# A minibinder against a nitroreductase domain-containing protein

A phenylalanine on one helix of this nitroreductase domain-containing protein meets the starting minibinder where the binder's middle helix begins and its last helix ends. From there, the 63-residue binder extends a tail along a target strand.

Target sequence: MDVQDAVTSRYTCRAFLDTPVSIDTVRDILTTASRAPSGGNVQPWHVYTLAGEDLKALKAKVVPRAIETPRGEGAEYQVYPAELKQPYHGRRFEVGELLYRSINVPREDKASRFKQFARNAEFFGAPVAMFVTTDRQMGPPQWSDLGMFIQNVLLLARKHGLHTCAQEYWTNWHKTVGTFLDLPAEQILFCGIALGYEDTSAPINSWRAPRVPVSEFATFRGF

Starting binder: GYTMQELYDMLEIAIDNGDADEAYKLLNEIEKAYEKDPTPENEKIFDAAMIIKWIHFPPGVIV

Structure prediction before any mutation:
Amino acid sequence: MDVQDAVTSRYTCRAFLDTPVSIDTVRDILTTASRAPSGGNVQPWHVYTLAGEDLKALKAKVVPRAIETPRGEGAEYQVYPAELKQPYHGRRFEVGELLYRSINVPREDKASRFKQFARNAEFFGAPVAMFVTTDRQMGPPQWSDLGMFIQNVLLLARKHGLHTCAQEYWTNWHKTVGTFLDLPAEQILFCGIALGYEDTSAPINSWRAPRVPVSEFATFRGF
Amino acid sequence: GYTMQELYDMLEIAIDNGDADEAYKLLNEIEKAYEKDPTPENEKIFDAAMIIKWIHFPPGVIV
């Protein structure tokens, strides 16, 4: 699979088969993903991987609480700025409508929409989960470096015939995850990554997030 | 001004109508009202409003 095919076929998968993914595959993905650039070669990423009984044990601690306590433990960082302006909040609403339309859940059915949202806590059925952390001293450039590393993971999964879902959701469970992983106090949890084979029969996987045209985000001078 | 329950009722109407701008405006007003007056009654309304925010302006995944 060439680079363009990996980039264009990658999407946020929300239903996975339980088909196992080997540690050798995960190790190969992470090894190659570490070629991501970083400022000063700081390499600010830490990765914790779970599969099998350990993944099951983590989900058992979160899944029942995800429905009963929707706000979780309080996010450790602000996922979106307060009062997010247009066009950004409109894009978030559009994504929600595409998502729930794909499974025929109308806007008025809040309970069914929330039931789907709560599947975040199950990693959408994926057999492998990864958690990405960084040291609390890191600032905006290092958070950007995490993004480059994470994107490499997502693309390399596609090379292996796998799919992913990167989840900022897990900041809402940072205390439970931190205790479970015995995470050093100096580390902050950024996100989880669900990894597995896509369930092509699941309607939730039938839609794709739109992208705005280049003219809306790029300016060309001197050409 | 409007009570938090009145803001929440207006929020549900805006969502049902697909009015993303009005819904997001009302969510911001509910968040500010809760910050000013975090009673147990207002917390229940705030929690319900945050569920609406999460399912209609979904956070939590990178798309």

All structures and effects described here come from computational prediction, not measurement. Each candidate is made from the template, the best design so far, and mutations are always in the binder.

## Alanine 20 to tyrosine, phenylalanine 57 to methionine, valine 61 to aspartate

Ala20 rests on that target phenylalanine, Phe93. Phe57 lies against the target's His89, Arg92 and Phe93, and Val61 against its Thr12 and Cys165. Together, the mutations greatly weaken predicted binding.

Tyr20 gains hydrogen bonds and Asp61 a salt bridge to target Arg14, but Met57 loses His89 and a backbone hydrogen bond to Arg92. The new polar contacts apparently cannot compensate, though no single mutation can be blamed.

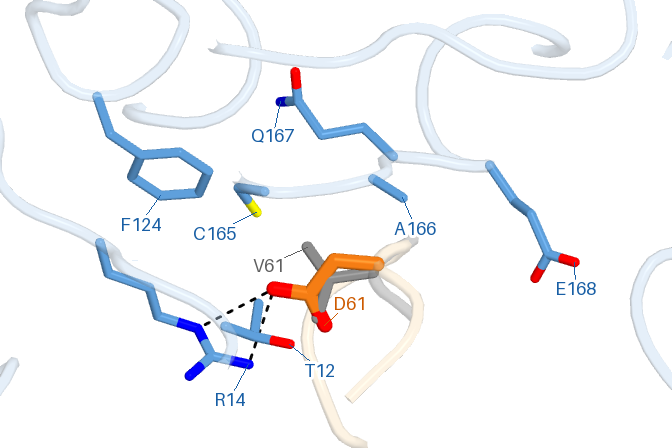
Valine 61 to aspartate, with the old side chain gray, the new one orange, and target residues including Thr12, Arg14 and Cys165 blue. Throughout, dashed lines are the polar contacts of just the one model drawn; the text follows the consensus of the predictions, so the two can differ.

## Tyrosine 24 to methionine, tryptophan 54 to tyrosine, isoleucine 62 to phenylalanine

Tyr24 contacts target Glu83, Leu84 and His89; Trp54 covers target Pro70, Arg71 and Phe117; Ile62 lies along target Ala166 and Glu168. With these mutations, predicted affinity falls steeply.

Phe62 adds target Phe190, but Met24 only grazes Arg92 and Tyr54 keeps just Phe117. Lost aromatic packing on the binder's helices is a plausible cause.

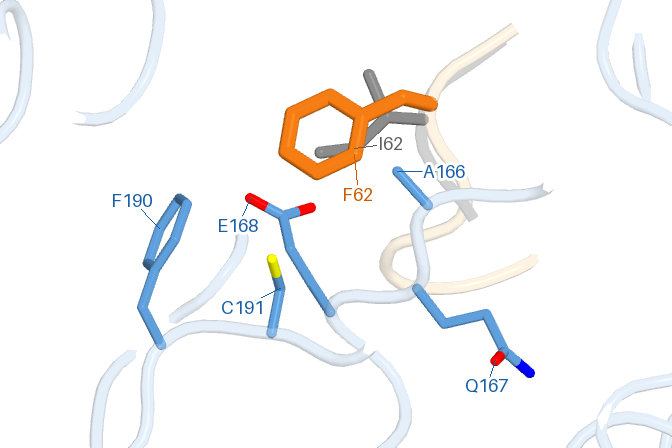
Isoleucine 62 to phenylalanine, beside target Ala166, Glu168 and Phe190.

## Asparagine 28 to phenylalanine, histidine 56 to phenylalanine, proline 58 to asparagine

Asn28 touches target Glu83, and Pro58 target Gly96. His56 sits among the target's Phe93, Arg107 and Arg113, hydrogen-bonding to the last. Relative to the template, the modelled interaction is stronger, and all three mutations carry forward.

Phe28 stays on Glu83, Asn58 meets target Tyr80, and Phe56 keeps the histidine's neighbours without its hydrogen bond. A nonpolar ring may suit Phe93 and the arginines' hydrocarbon stems, but the credit cannot be divided.

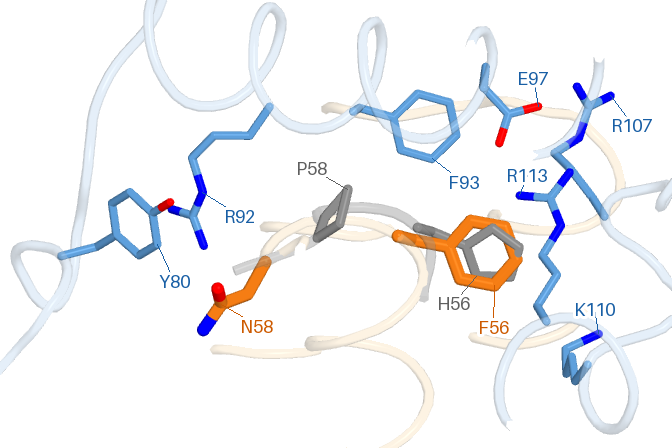
Histidine 56 to phenylalanine and proline 58 to asparagine, with target Tyr80, Phe93, Arg107 and Arg113.

## Asparagine 17 to threonine, isoleucine 51 to valine, valine 63 to isoleucine

Asn17 brushes target Arg107, Ile51 contacts target Pro70 and Phe114, and Val63 meets target Thr12 and Ala209. The set appears neutral for predicted binding, so the template stays.

Thr17 and Val51 keep the same partners, while Ile63 shifts to target Val95. These conservative swaps seem easily accommodated.

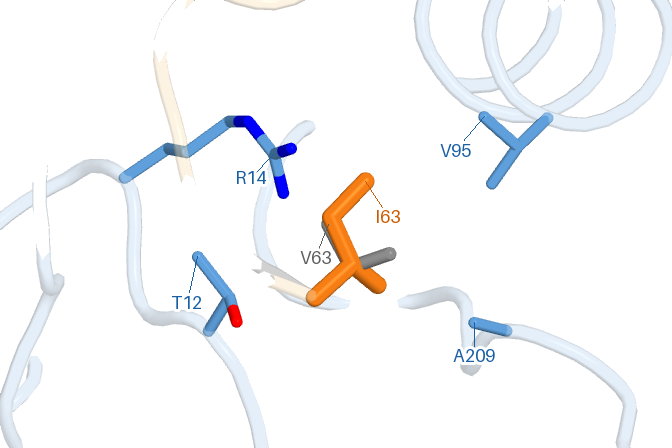
Valine 63 to isoleucine, near target Thr12, Val95 and Ala209.

## Valine 63 to aspartate

Besides its packing, the terminal Val63 makes a backbone hydrogen bond to target Arg211. Taken alone, this mutation leaves computed binding about the same and is not retained.

Asp63 keeps that bond and trades the packing for a salt bridge with target Arg14, perhaps an even exchange.

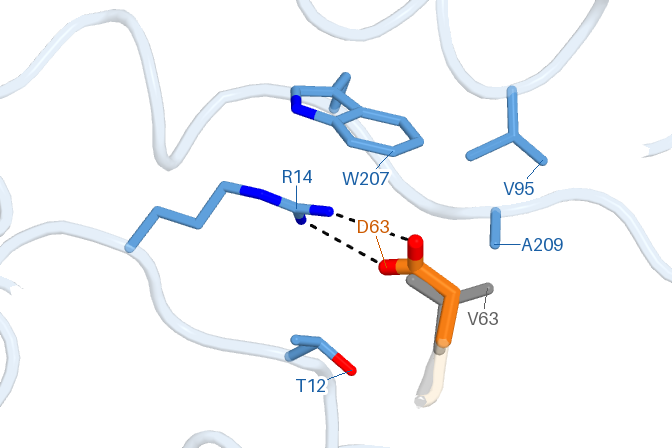
Valine 63 to aspartate, near target Thr12, Arg14 and Ala209.

## Aspartate 16 to glycine, glycine 18 to leucine, glutamate 43 to glutamine

Asp16 and Glu43 form salt bridges with target Lys110 and Arg71 respectively, while Gly18 scarcely reaches target Phe93 and Arg107. When the mutations are modelled, the complex is destabilized.

Leu18 now packs against that pair, but both bridges disappear, although binder Glu12 picks up Lys110. Lost charge pairing may be responsible, as may removing a loop glycine and placing one in a helix.

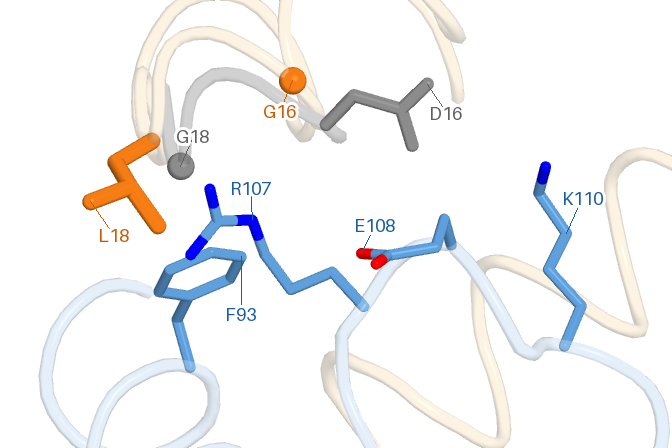
Aspartate 16 to glycine and glycine 18 to leucine, with target Phe93, Arg107 and Lys110.

## Phenylalanine 56 to aspartate

Phe56 nestles among target Phe93, Arg107 and Arg113. Aspartate here sharply weakens predicted binding.

Asp56 pairs with Arg113 but loses Arg107 and sits near the target's Glu97. Repulsion and lost ring surface probably outweigh the salt bridge.

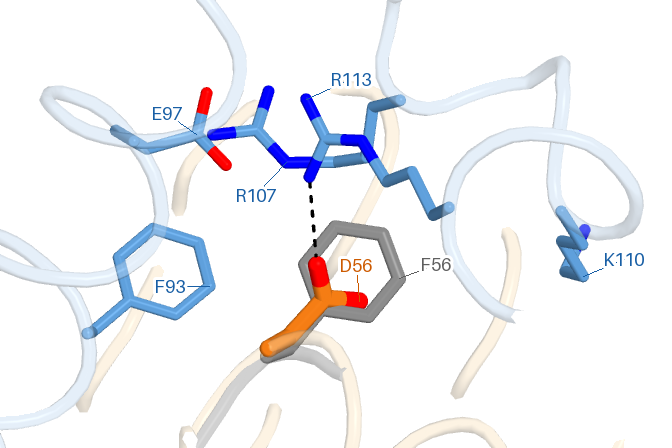
Phenylalanine 56 to aspartate, among target Phe93, Glu97 and Arg113.

## Alanine 20 to isoleucine

Ala20 offers target Phe93 only a methyl group. With isoleucine, expected affinity drops.

Ile20 still contacts Phe93, but binder Asp16 loses its backbone hydrogen bond to target Arg107. The extra bulk may nudge the helices out of position.

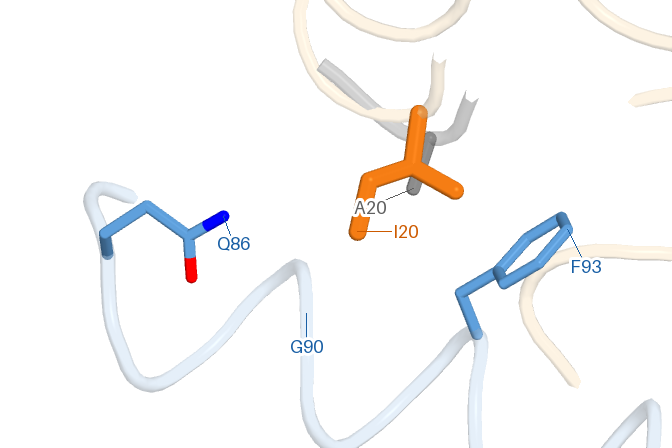
Alanine 20 to isoleucine, beside target Gln86, Gly90 and Phe93.

## Alanine 20 to leucine

The same alanine against target Phe93 now becomes leucine, which branches farther from the backbone. This seems to hurt predicted binding badly.

Leu20 finds no partner beyond Phe93. Since leucine is comfortable in helices, limited room is the likelier explanation for both results.

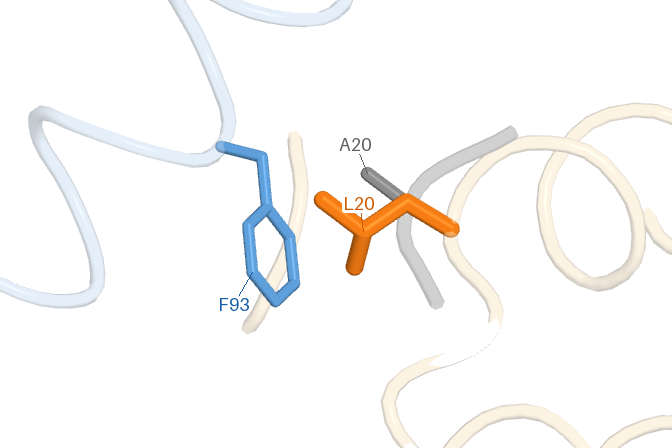
Alanine 20 to leucine, beside target Phe93.

## Phenylalanine 56 to leucine

The ring contacting target Phe93, Arg107 and Arg113 gives way to an aliphatic side chain. On its own, this strongly disfavors modelled binding.

Leu56 loses Arg113. Hydrophobicity alone seems insufficient, and a flat ring may be needed to span these residues.

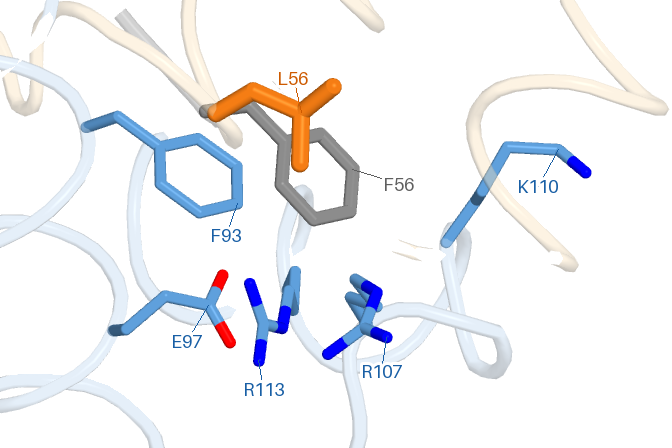
Phenylalanine 56 to leucine, among target Phe93, Arg107 and Arg113.

## Asparagine 58 to histidine

Asn58 leans on target Tyr80. The candidate's predicted interaction is about as strong as that of the template, which stays.

His58 adds target Val79, a contact that brings no evident benefit.

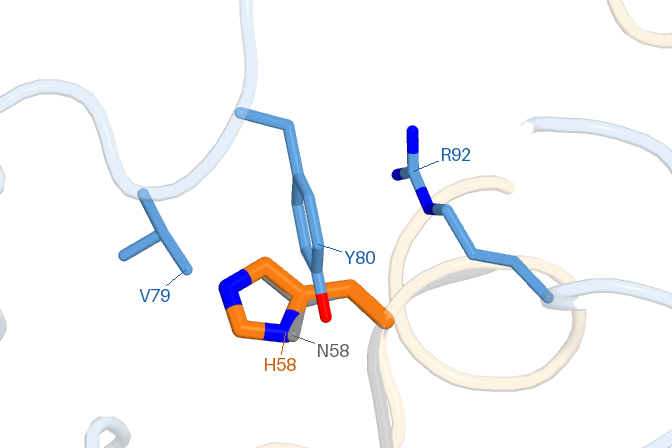
Asparagine 58 to histidine, near target Val79 and Tyr80.

## Phenylalanine 57 to aspartate

Phe57 lies against target Arg92 and Phe93, with a backbone hydrogen bond to the arginine. With aspartate, the modelled complex is greatly destabilized.

Asp57 forms a salt bridge with Arg92 but gives up the packing and the hydrogen bond. Again, charge seems a poor substitute for a ring.

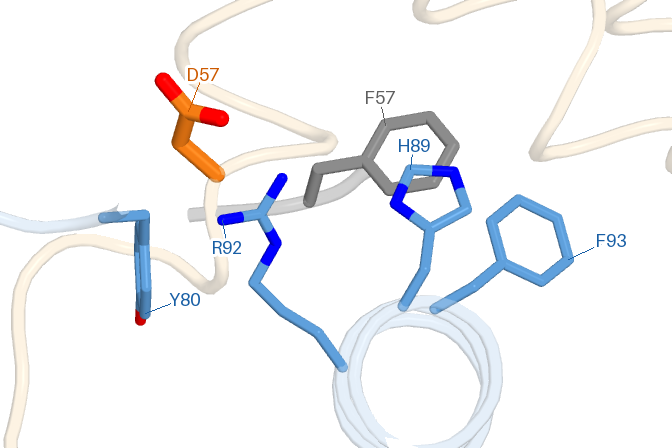
Phenylalanine 57 to aspartate, with target His89, Arg92 and Phe93.

## Phenylalanines 46 and 56 to leucine, phenylalanine 57 to methionine

Phe46 contacts target Arg71, while Phe56 and Phe57 share target Phe93 and the arginines around it. Replacing all three greatly weakens computed binding.

Leu46 has no steady partner, Leu56 retains only Arg113, and Met57 only Phe93. Leucine 56 is already costly alone, so the other mutations' contributions remain uncertain.

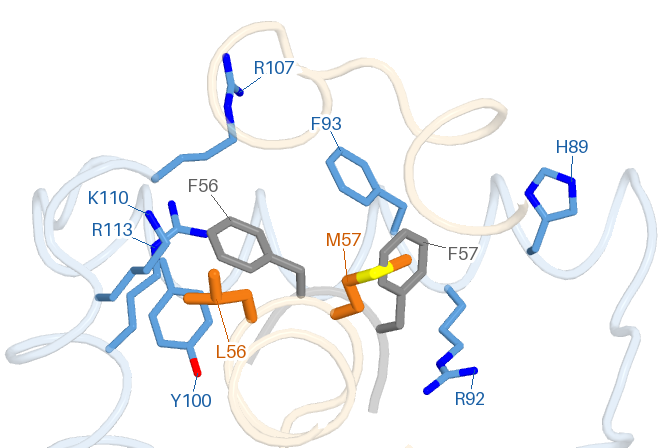
Phenylalanine 56 to leucine and phenylalanine 57 to methionine, with target Arg92, Phe93 and Arg113.

## Glutamate 12 to aspartate

In the template, Glu12 makes only glancing contact with target Lys110. With the shorter acid, predicted affinity is preserved, and the template is unchanged.

Asp12 forms a salt bridge with Lys110, perhaps redundant because binder Asp16 already pairs with that lysine.

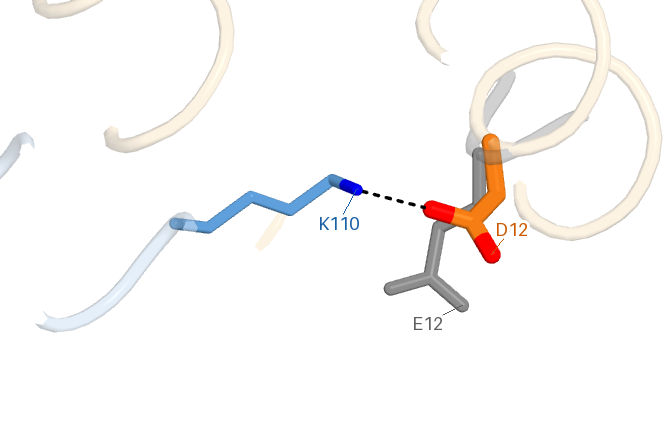
Glutamate 12 to aspartate, beside target Lys110.

## Proline 59 to tyrosine

Pro59 makes a backbone hydrogen bond to target Asn120. Tyrosine is predicted to help binding greatly, and this candidate becomes the template.

Tyr59 packs against target Val79, Tyr80 and Phe117 and hydrogen-bonds to Asn172, which binder Trp54 now also touches. It probably fills a partly aromatic pocket that proline leaves open.

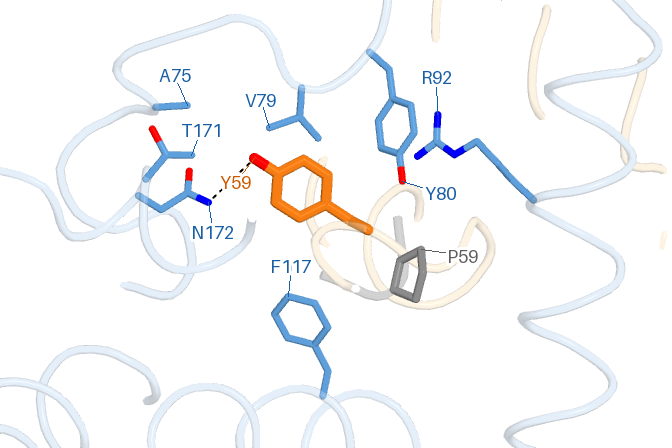
Proline 59 to tyrosine, among target Val79, Tyr80, Phe117 and Asn172.

## Alanine 20 to methionine, glutamate 31 to aspartate, tryptophan 54 to phenylalanine

Ala20 meets target Phe93, Glu31 skims target Ala82, and Trp54 spans target Pro70, Arg71, Phe117 and Asn172. Together, the mutations strongly disfavor predicted binding.

Phe54 loses Pro70 and Asn172, and Asp31 has no steady contact. Met20 stays on Phe93, but binder Phe56 loses it. Crowding at position 20 and a smaller ring at 54 could both contribute.

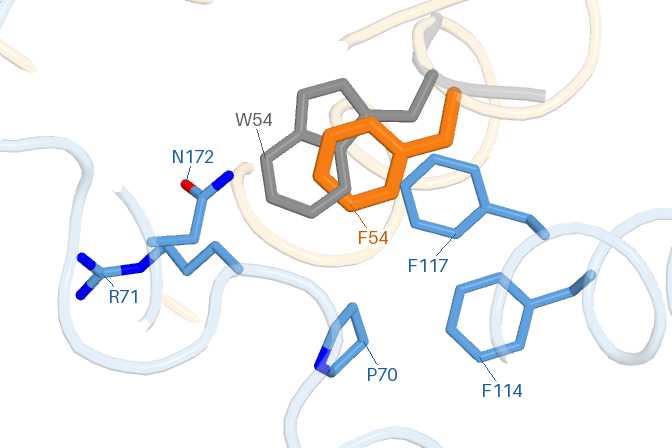
Tryptophan 54 to phenylalanine, with target Pro70, Arg71, Phe117 and Asn172.

## What this target wants

The best design carries asparagine 28 to phenylalanine, histidine 56 to phenylalanine, proline 58 to asparagine and proline 59 to tyrosine. It is predicted to bind far better than the start.

Final binder: GYTMQELYDMLEIAIDNGDADEAYKLLFEIEKAYEKDPTPENEKIFDAAMIIKWIFFNYGVIV

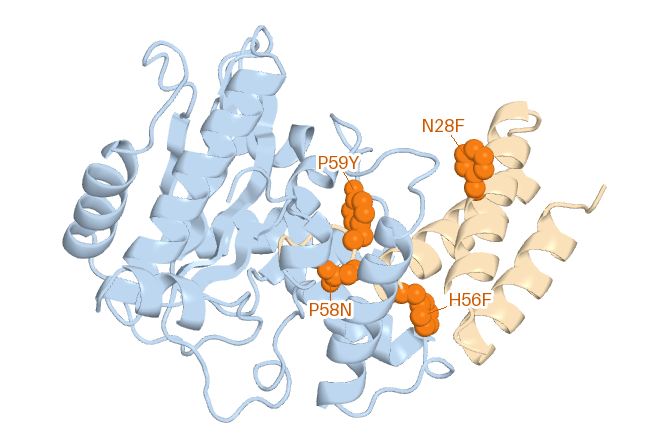
The final complex, with the target pale blue, the binder pale orange, and side chains that differ from the start as orange spheres.

The predictions favor aromatic side chains where the binder's last helix becomes its tail. Single mutations support Phe56 and Phe57 against target Phe93 and its neighbouring arginines, and Tyr59 among target Val79, Tyr80 and Phe117. The binder's Trp54 and Tyr24 also look worth keeping, though they are changed only alongside other residues. Its Gly60 and Ile62 hold the tail through backbone hydrogen bonds, while positions 12, 58 and 63 tolerate the alternatives tried in the template.

The predictions also favor keeping position 20 as small as alanine. They argue against replacing the rings at 56 and 57 with aliphatic or acidic side chains, even when an acid gains a salt bridge to a target arginine.